# Side-chain recognition between a minibinder and a DUF4440 protein

The target was a DUF4440 domain-containing protein from Nitrosomonadales: MAKQSDDIEVIKQLAEDWRSGWLAGDAEALLSLYADDPVLMPSGQPAVFGKDAIRPLYQSVLKEYIFKSQTRLMDIEASGDLGYFWSTYKLTATPKAGGESFEEEGKSVFIVKRQHGGAWKISRLIDNSDRVPTSS

The starting design was a minibinder of 71 residues: SSSSLSFSFLLYVVAAAIEAFEASGAGRGAVLPLEFRRRRRDDGRDEVVRVRARIWKDEDDDFRLRVEVLR

Folding the sequences together gives this model.
């Protein structure tokens, strides 16, 4: 039977797999970490609903950019079938074809849920950039 | 930190380009001029960032993207 400490280790591995997917440029590996109805909340942008909307976004950036990141996992909590973890990050996306690099520093909160069969998946991803918002 | 673009901005451009591609019904790909207004963090000036986003589908039916920041 799964215990609280076992769930924490599984969620920790999920966090590592997510980071590794970005560094490896593997969109399908990343998508496999998400629940069936995930929501992304990128900083300063409308939410992205569902894998069908996320897939082309991830595929396009991962095919065209090389990602480097420094990530620090901060907290992991789980109770029953619900949990979260959050991390700080500094990332650079460098275009493979040359041109403008894109950078971000900030923190992310991942809401995770245990699925039937015991696997934990990302249900919500909330990014919060350290950049001061610009007026529009 | 002066004029660098954020990854959040890149994601916004990508999402907008995909939407425009799908709305156009272009099977061959699309080239989309986009403009964004932002305030520079360092000096508070407003600036218009112009980009050209080229988007197409490759042989695996995956979206590919090139984003060029224009002057």

All structures and binding outcomes described here were computed predictions, and none was measured experimentally.

The site combined nonpolar surface with exposed charges. The binder's helix laid F7, L10, L11, V14 and I18 along a patch running from the target's strand residues Y65, F67, L91, A93 and F102 to its helical residues P56, L57 and V61. Near the start of the binder's helix, hydrogen bonds reached target E103 and E104, while the binder's strands formed salt bridges with target K63 and E64. Each trial made substitutions in the best binder so far, the running best, and was compared with it.

## Trial 1: L10G + D58N

The L10G + D58N variant was predicted to be a far worse binder than the starting design. Binder L10 had rested against target Y65 and F102, and D58, on the second strand, had paired with target K63. Glycine removed a nonpolar side chain and may have loosened the helix, while asparagine removed a charge. The variant could not be placed reliably, and either change could have been responsible.

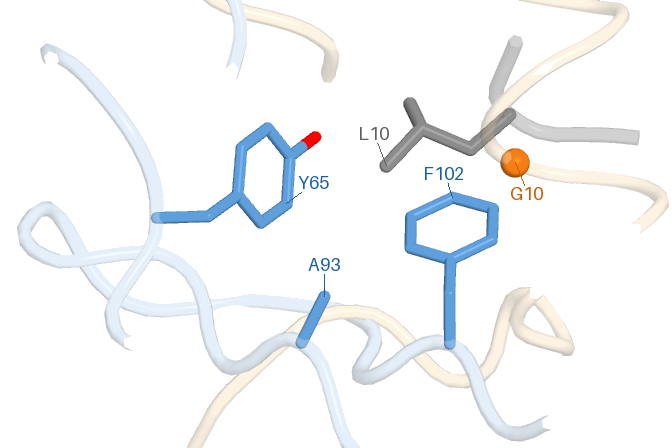
L10G laid onto the earlier pose, with the old side chain gray, the new residue orange and target Y65, A93 and F102 blue. The close-ups each come from a single predicted structure, whose polar contacts are dashed; the description keeps to bonds found in a majority of the models.

## Trial 2: L65K + R66Q

The L65K + R66Q variant showed greatly reduced predicted binding. On the binder's third strand, L65 had only grazed target S60 and E64, whereas R66 had formed a salt bridge with target E64 and touched A97. No dependable complex emerged, and the old contacts did not clearly explain so large a loss.

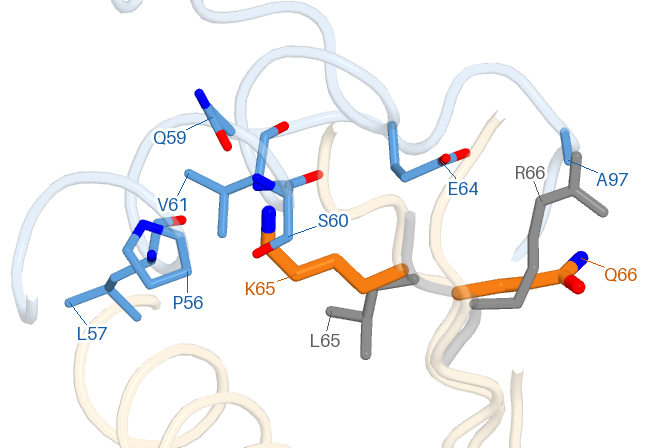
L65K + R66Q laid onto the earlier pose, near target S60, E64 and A97.

## Trial 3: I18A + R39A

With I18A + R39A, the binder was expected to bind worse. Its helical I18 had covered target P56, while R39, on the first strand, had scarcely reached target T134. Lost nonpolar contact with the proline ring was a plausible cause, although the variant's position was uncertain and neither substitution was tested alone.

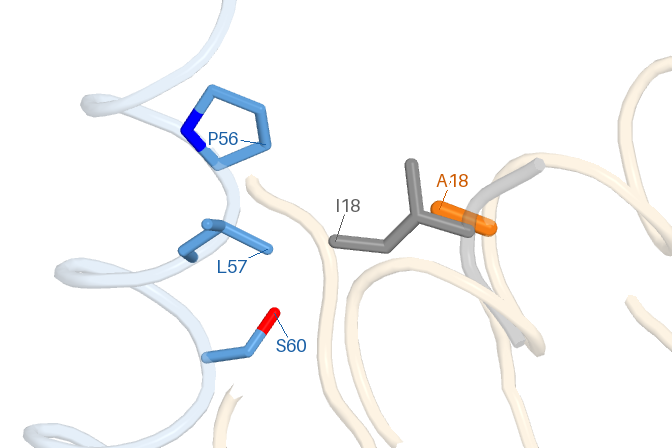
I18A beside target P56, L57 and S60.

## Trial 4: L11D + R41H

L11D + R41H gave a far worse predicted binder than the running best. Binder L11 had lain against target V61, and binder R41 had sat near the like charge of target R131. Histidine might have eased that repulsion, but aspartate brought a carboxylate, which is costly to strip of water, to a nonpolar surface. No clear binding arrangement remained.

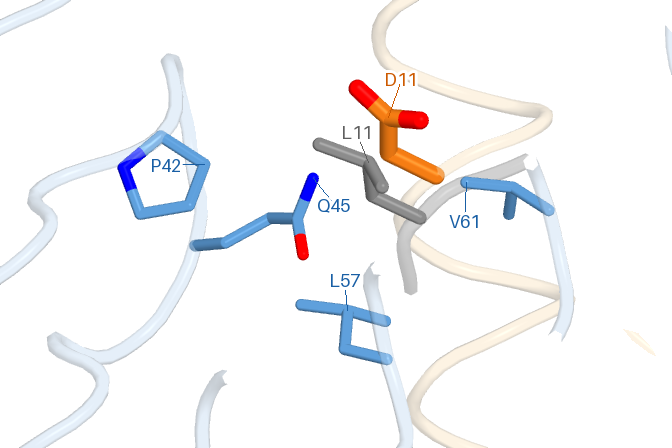
L11D laid onto the earlier pose, among target P42, Q45, L57 and V61.

## Trial 5: L11D + R66A

The L11D + R66A variant showed sharply reduced computed binding. Alanine could not preserve the salt bridge from binder R66 to target E64, and aspartate again replaced the leucine facing target V61. The complex was poorly defined, but a similar loss with a different partner substitution cast suspicion on L11D.

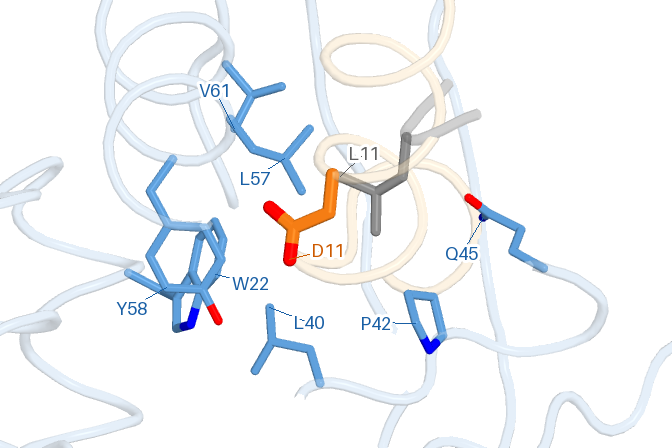
L11D laid onto the earlier pose, with target W22, L40, L57, Y58 and V61.

## Trial 6: S8W + A30E

With S8W + A30E, the binder was predicted to bind better. S8, early in the binder's helix, had hydrogen-bonded to target E104. Tryptophan instead spread across target P42, S43, E104 and D127, with a hydrogen bond to Y89 and a backbone hydrogen bond to Q45. Binder S6 took up hydrogen bonding to target E104.

The large indole, offering both nonpolar surface and a hydrogen-bond donor, appeared to fill space that serine had left empty. Binder loop position 30 made no lasting contact before or after, though an indirect contribution remained possible. Both substitutions were carried forward.

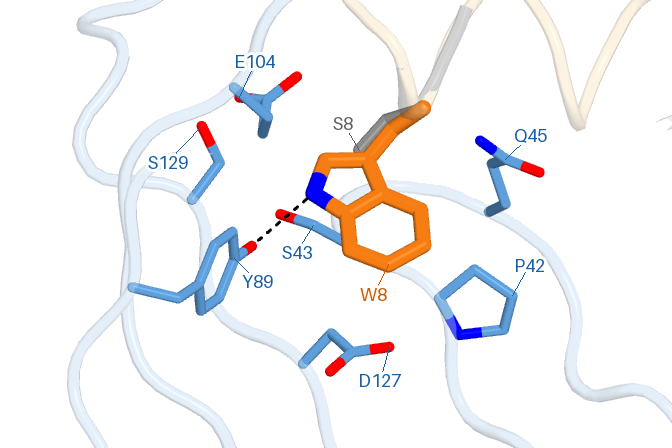
S8W among target P42, S43, Q45, Y89, E104 and D127.

## Trial 7: S6D + R66F

The S6D + R66F variant was modelled as a far worse binder than the new running best. Binder loop residue S6 had hydrogen-bonded to target E104 and leaned on R131, so aspartate may have been repelled by the glutamate. Phenylalanine also put a nonpolar ring where binder R66 had paired with target E64. Without a reliable structure, neither explanation could be confirmed.

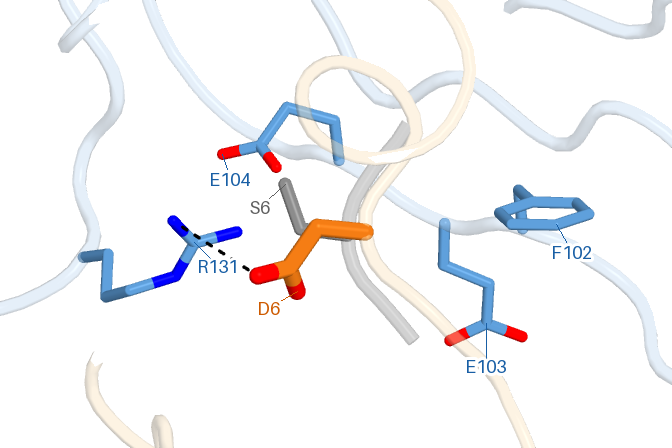
S6D near target E103, E104 and R131.

## Trial 8: L11E + R66V

The L11E + R66V variant showed much weaker predicted binding. In the running best, L11 lay against target L57 and R66 paired with target E64. The variant found no settled position. Valine could not form the salt bridge, and glutamate, like aspartate before it, probably suited the nonpolar surroundings of position 11 poorly.

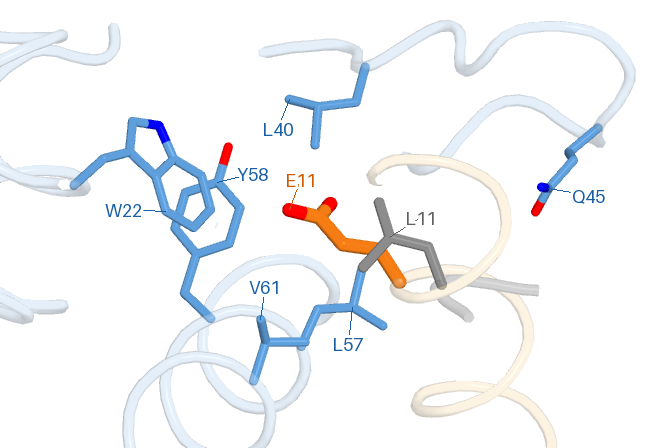
L11E among target W22, L40, L57, Y58 and V61.

## Trial 9: I18F + F63I

With I18F + F63I, the binder was expected to bind far worse. Binder I18 had contacted target P56 and L57, while F63, on the third strand, had met target P56 and S60. The exchange preserved overall hydrophobicity yet left no trustworthy complex, suggesting that side-chain shape mattered around the proline or within the binder's own fold.

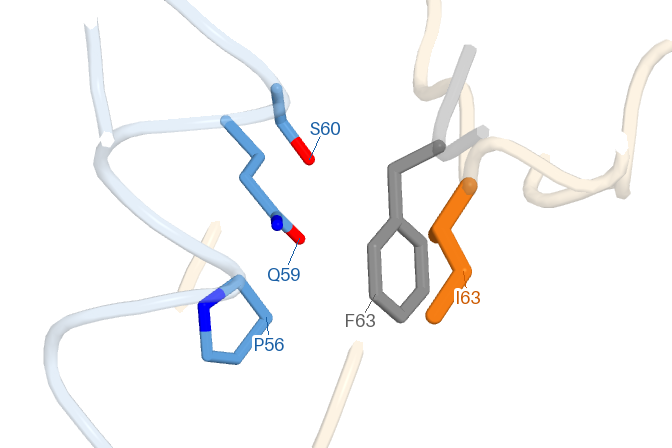
F63I beside target P56, Q59 and S60.

## Trial 10: F7L + Y12F

F7L + Y12F produced a far worse predicted binder than the running best. Binder F7 had nestled against target F67, L91 and A93, with backbone hydrogen bonds to E103 and E104, and binder Y12 had touched target Q45. Leucine gave up a flat aromatic face, whereas Y12F removed only a hydroxyl. F7L therefore seemed the likelier cause, although the new contacts could not be established.

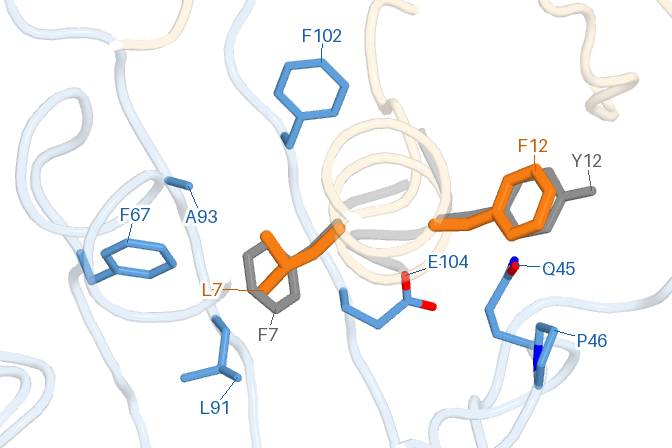
F7L + Y12F with target Q45, F67, L91 and A93.

## Trial 11: F7L + F63Q

The F7L + F63Q variant showed greatly reduced binding in the prediction. The binder lost both the ring facing target F67 and L91 and the ring facing target P56 and S60, and its placement became uncertain. This strengthened the case against leucine at position 7, though polar glutamine at 63 could also have been costly.

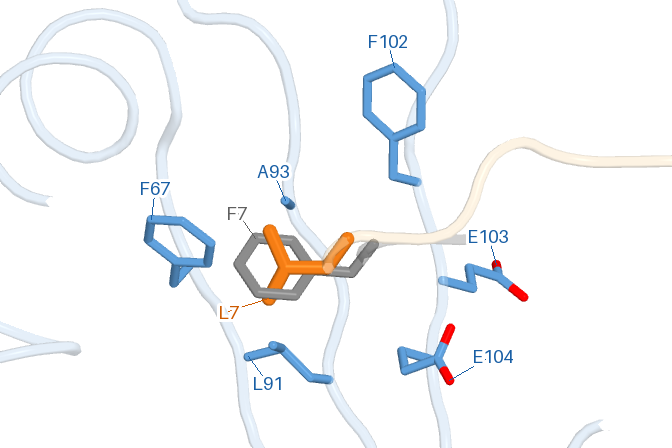
F7L among target F67, L91, A93 and F102.

## Trial 12: D46S + R66H

With D46S + R66H, the binder was predicted to bind about equally well. Position 46, on its second strand, had no persistent target contact in either form, and histidine lost the salt bridge from binder R66 to target E64. That bridge thus appeared dispensable, making its loss alone an unlikely explanation for the earlier results involving position 66. The variant was not retained.

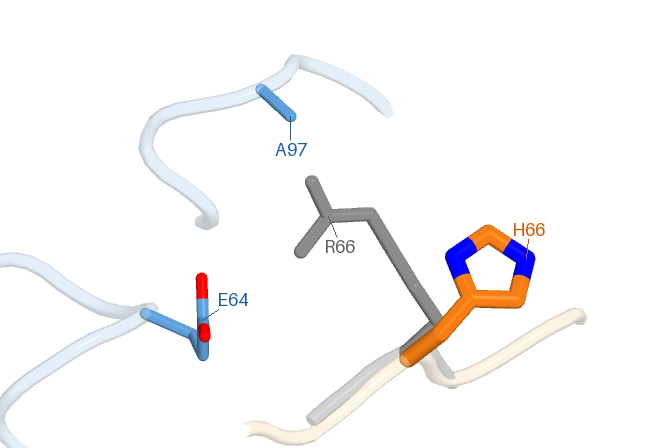
R66H near target E64 and A97.

## Trial 13: G44D + D62E

The G44D + D62E variant was predicted to be a better binder than the running best. On the binder's third strand, glutamate kept the salt bridge that D62 had made with target K63 and also lay against the lysine, plausibly thanks to its extra methylene. Binder loop position 44 made no sustained contact either way. Elsewhere, binder L11 gained contact with target P42, and binder V14 lost contact with target V61. Both substitutions were carried forward, their contributions unseparated.

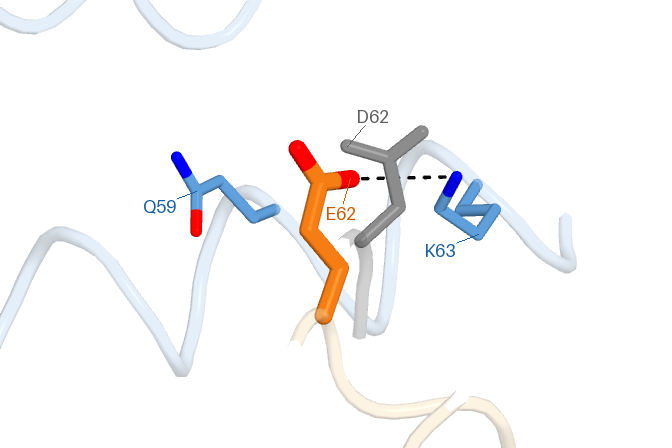
D62E beside target Q59 and K63.

## Trial 14: R38E + R41Q

The R38E + R41Q variant showed improved predicted binding. On the binder's first strand, R41 had only brushed target T134 and S135, whereas glutamine settled against T134. Binder L5 also gained contact with target E100, while position 38 remained without a stable partner. Reduced positive charge may have helped, since binder R41 had been near target R131 in the starting design. The pair entered the running best.

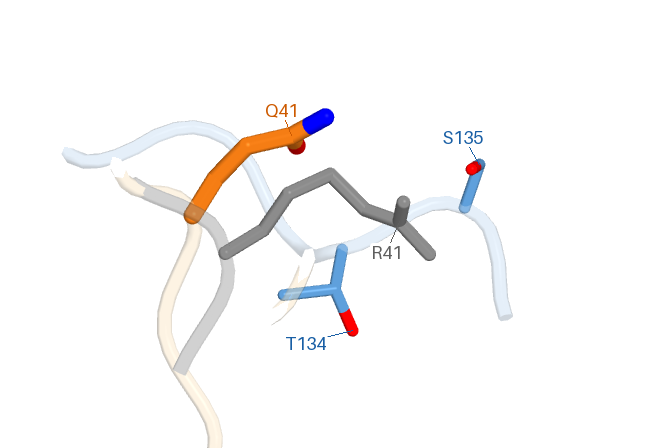
R41Q beside target T134 and S135.

## Trial 15: L10F + V14A

With L10F + V14A, the binder was expected to bind worse. Phenylalanine retained contact with target Y65 and F102 and reached V61, but alanine only skimmed target L57, where valine had rested. The binder's strands gained contacts with target Q59, S60 and E64, while losing a backbone hydrogen bond to E64 and contact with A97. The added contacts apparently did not compensate for the losses.

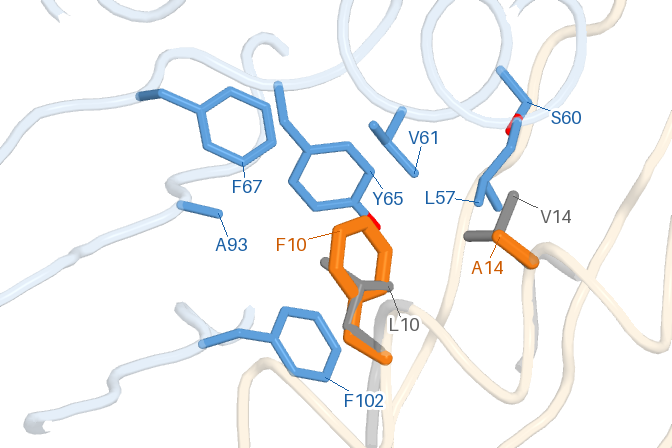
L10F + V14A with target L57, V61, Y65 and F102.

## Trial 16: V14L + R64F

The V14L + R64F variant was computed to be a worse binder than the running best. Leucine touched target S60 as well as L57. On the third strand, phenylalanine stayed against target K63 and E64 but forfeited arginine's salt bridge to E64. Binder E62, F63 and R66 also lost packing against target K63, P56 and A97, respectively. Either the missing charge or the extra bulk at position 14 could have disturbed the fit.

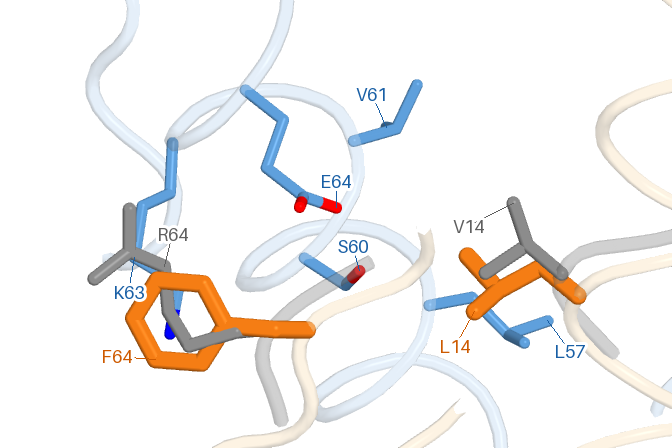
V14L + R64F with target L57, S60, K63 and E64.

## Trial 17: F7Y + Y12T

The F7Y + Y12T variant showed essentially unchanged predicted binding. Tyrosine preserved the contacts with target F67 and L91 and the backbone hydrogen bonds to E103 and E104. Threonine replaced packing against target Q45 with a hydrogen bond, and binder L11 lost contact with target L57. Set beside the F7L variants, this suggested a preference for an aromatic ring at position 7. Neither substitution was kept.

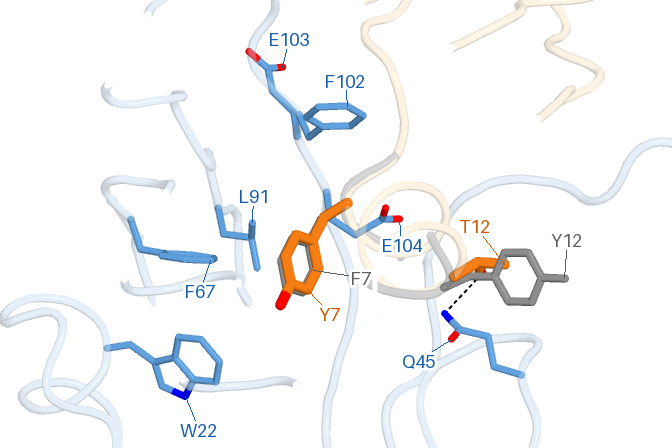
F7Y + Y12T with target Q45, F67, L91, E103 and E104.

## Trial 18: F63A + R71L

With F63A + R71L, the binder was predicted to bind far worse. Alanine gave up phenylalanine's contact with target P56 and hardly reached Q59. At the binder's C terminus, leucine traded a salt bridge with target E100 for contact with F102. New contacts formed with target S60 and K63, but binder E62 lost its salt bridge to that lysine. The ring at 63 may have helped position the third strand, although R71L could have shared the blame.

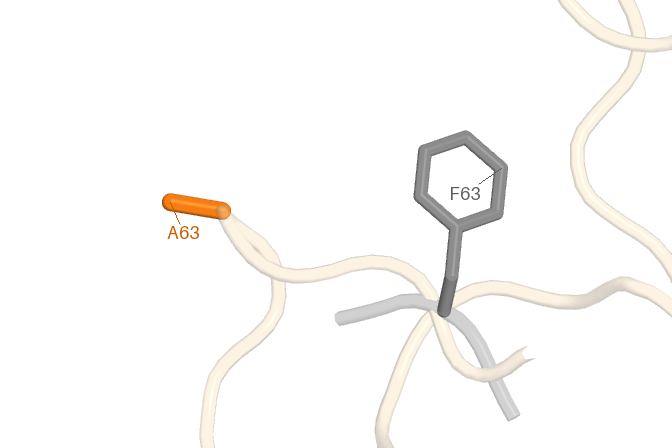
F63A with the old binder laid onto the new pose and no target residue near enough to draw.

## Trial 19: Y12R + R39E

The Y12R + R39E variant was predicted to be about as good a binder as the running best. Arginine maintained contact with target Q45 and added a backbone hydrogen bond to it, while binder L5 lost contact with target E100. Binder position 39 stayed peripheral, grazing target T134 and S135 in place of S136. Both positions seemed tolerant, and the running best stood.

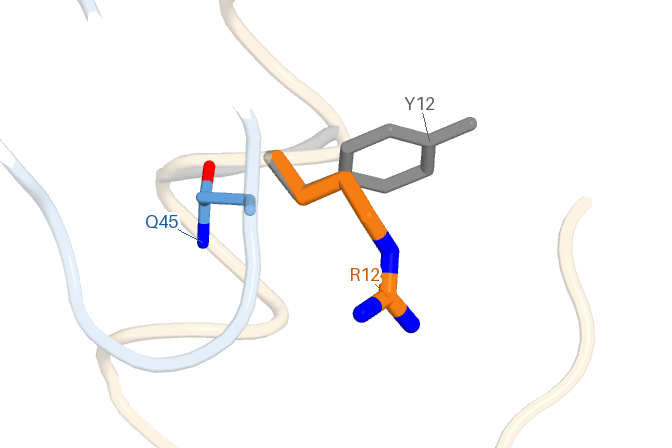
Y12R beside target Q45.

## The final design and the target's preferences

The best design overall came from trial 14 and carried S8W + A30E + R38E + R41Q + G44D + D62E: SSSSLSFWFLLYVVAAAIEAFEASGAGRGEVLPLEFRERRQDDDRDEVVRVRARIWKDEDDEFRLRVEVLR

It was predicted to bind far better than the starting design, and its interface was modelled with confidence.

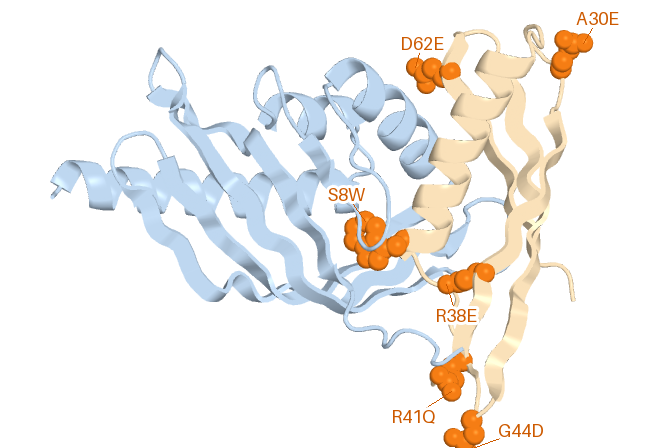
The final complex, with the target pale blue, the binder pale orange and side chains that differ from the start as orange spheres.

Because substitutions came in pairs, preferences at individual positions remained inferences. The predictions favored a binder helix anchored by phenylalanine or tyrosine at 7, against target F67 and L91, and tryptophan at 8, against target P42, S43 and Y89. Binder L10, L11, V14 and I18 continued this face with aliphatic side chains, and F63 joined I18 over target P56.

Around that core, the predictions favored complementary polar groups: binder S6 beside target E104, binder D58 and E62 beside target K63, binder R64 beside target E64, and neutral glutamine at 41 beside target T134. Binder positions 12, 39 and 46 tolerated change, and 66 accepted histidine. The changes to avoid, on this computed evidence, were acids at 6 or 11, glycine at 10, loss of the aromatic ring at 7 or 63 and, less certainly, resizing the side chains at 14 and 18.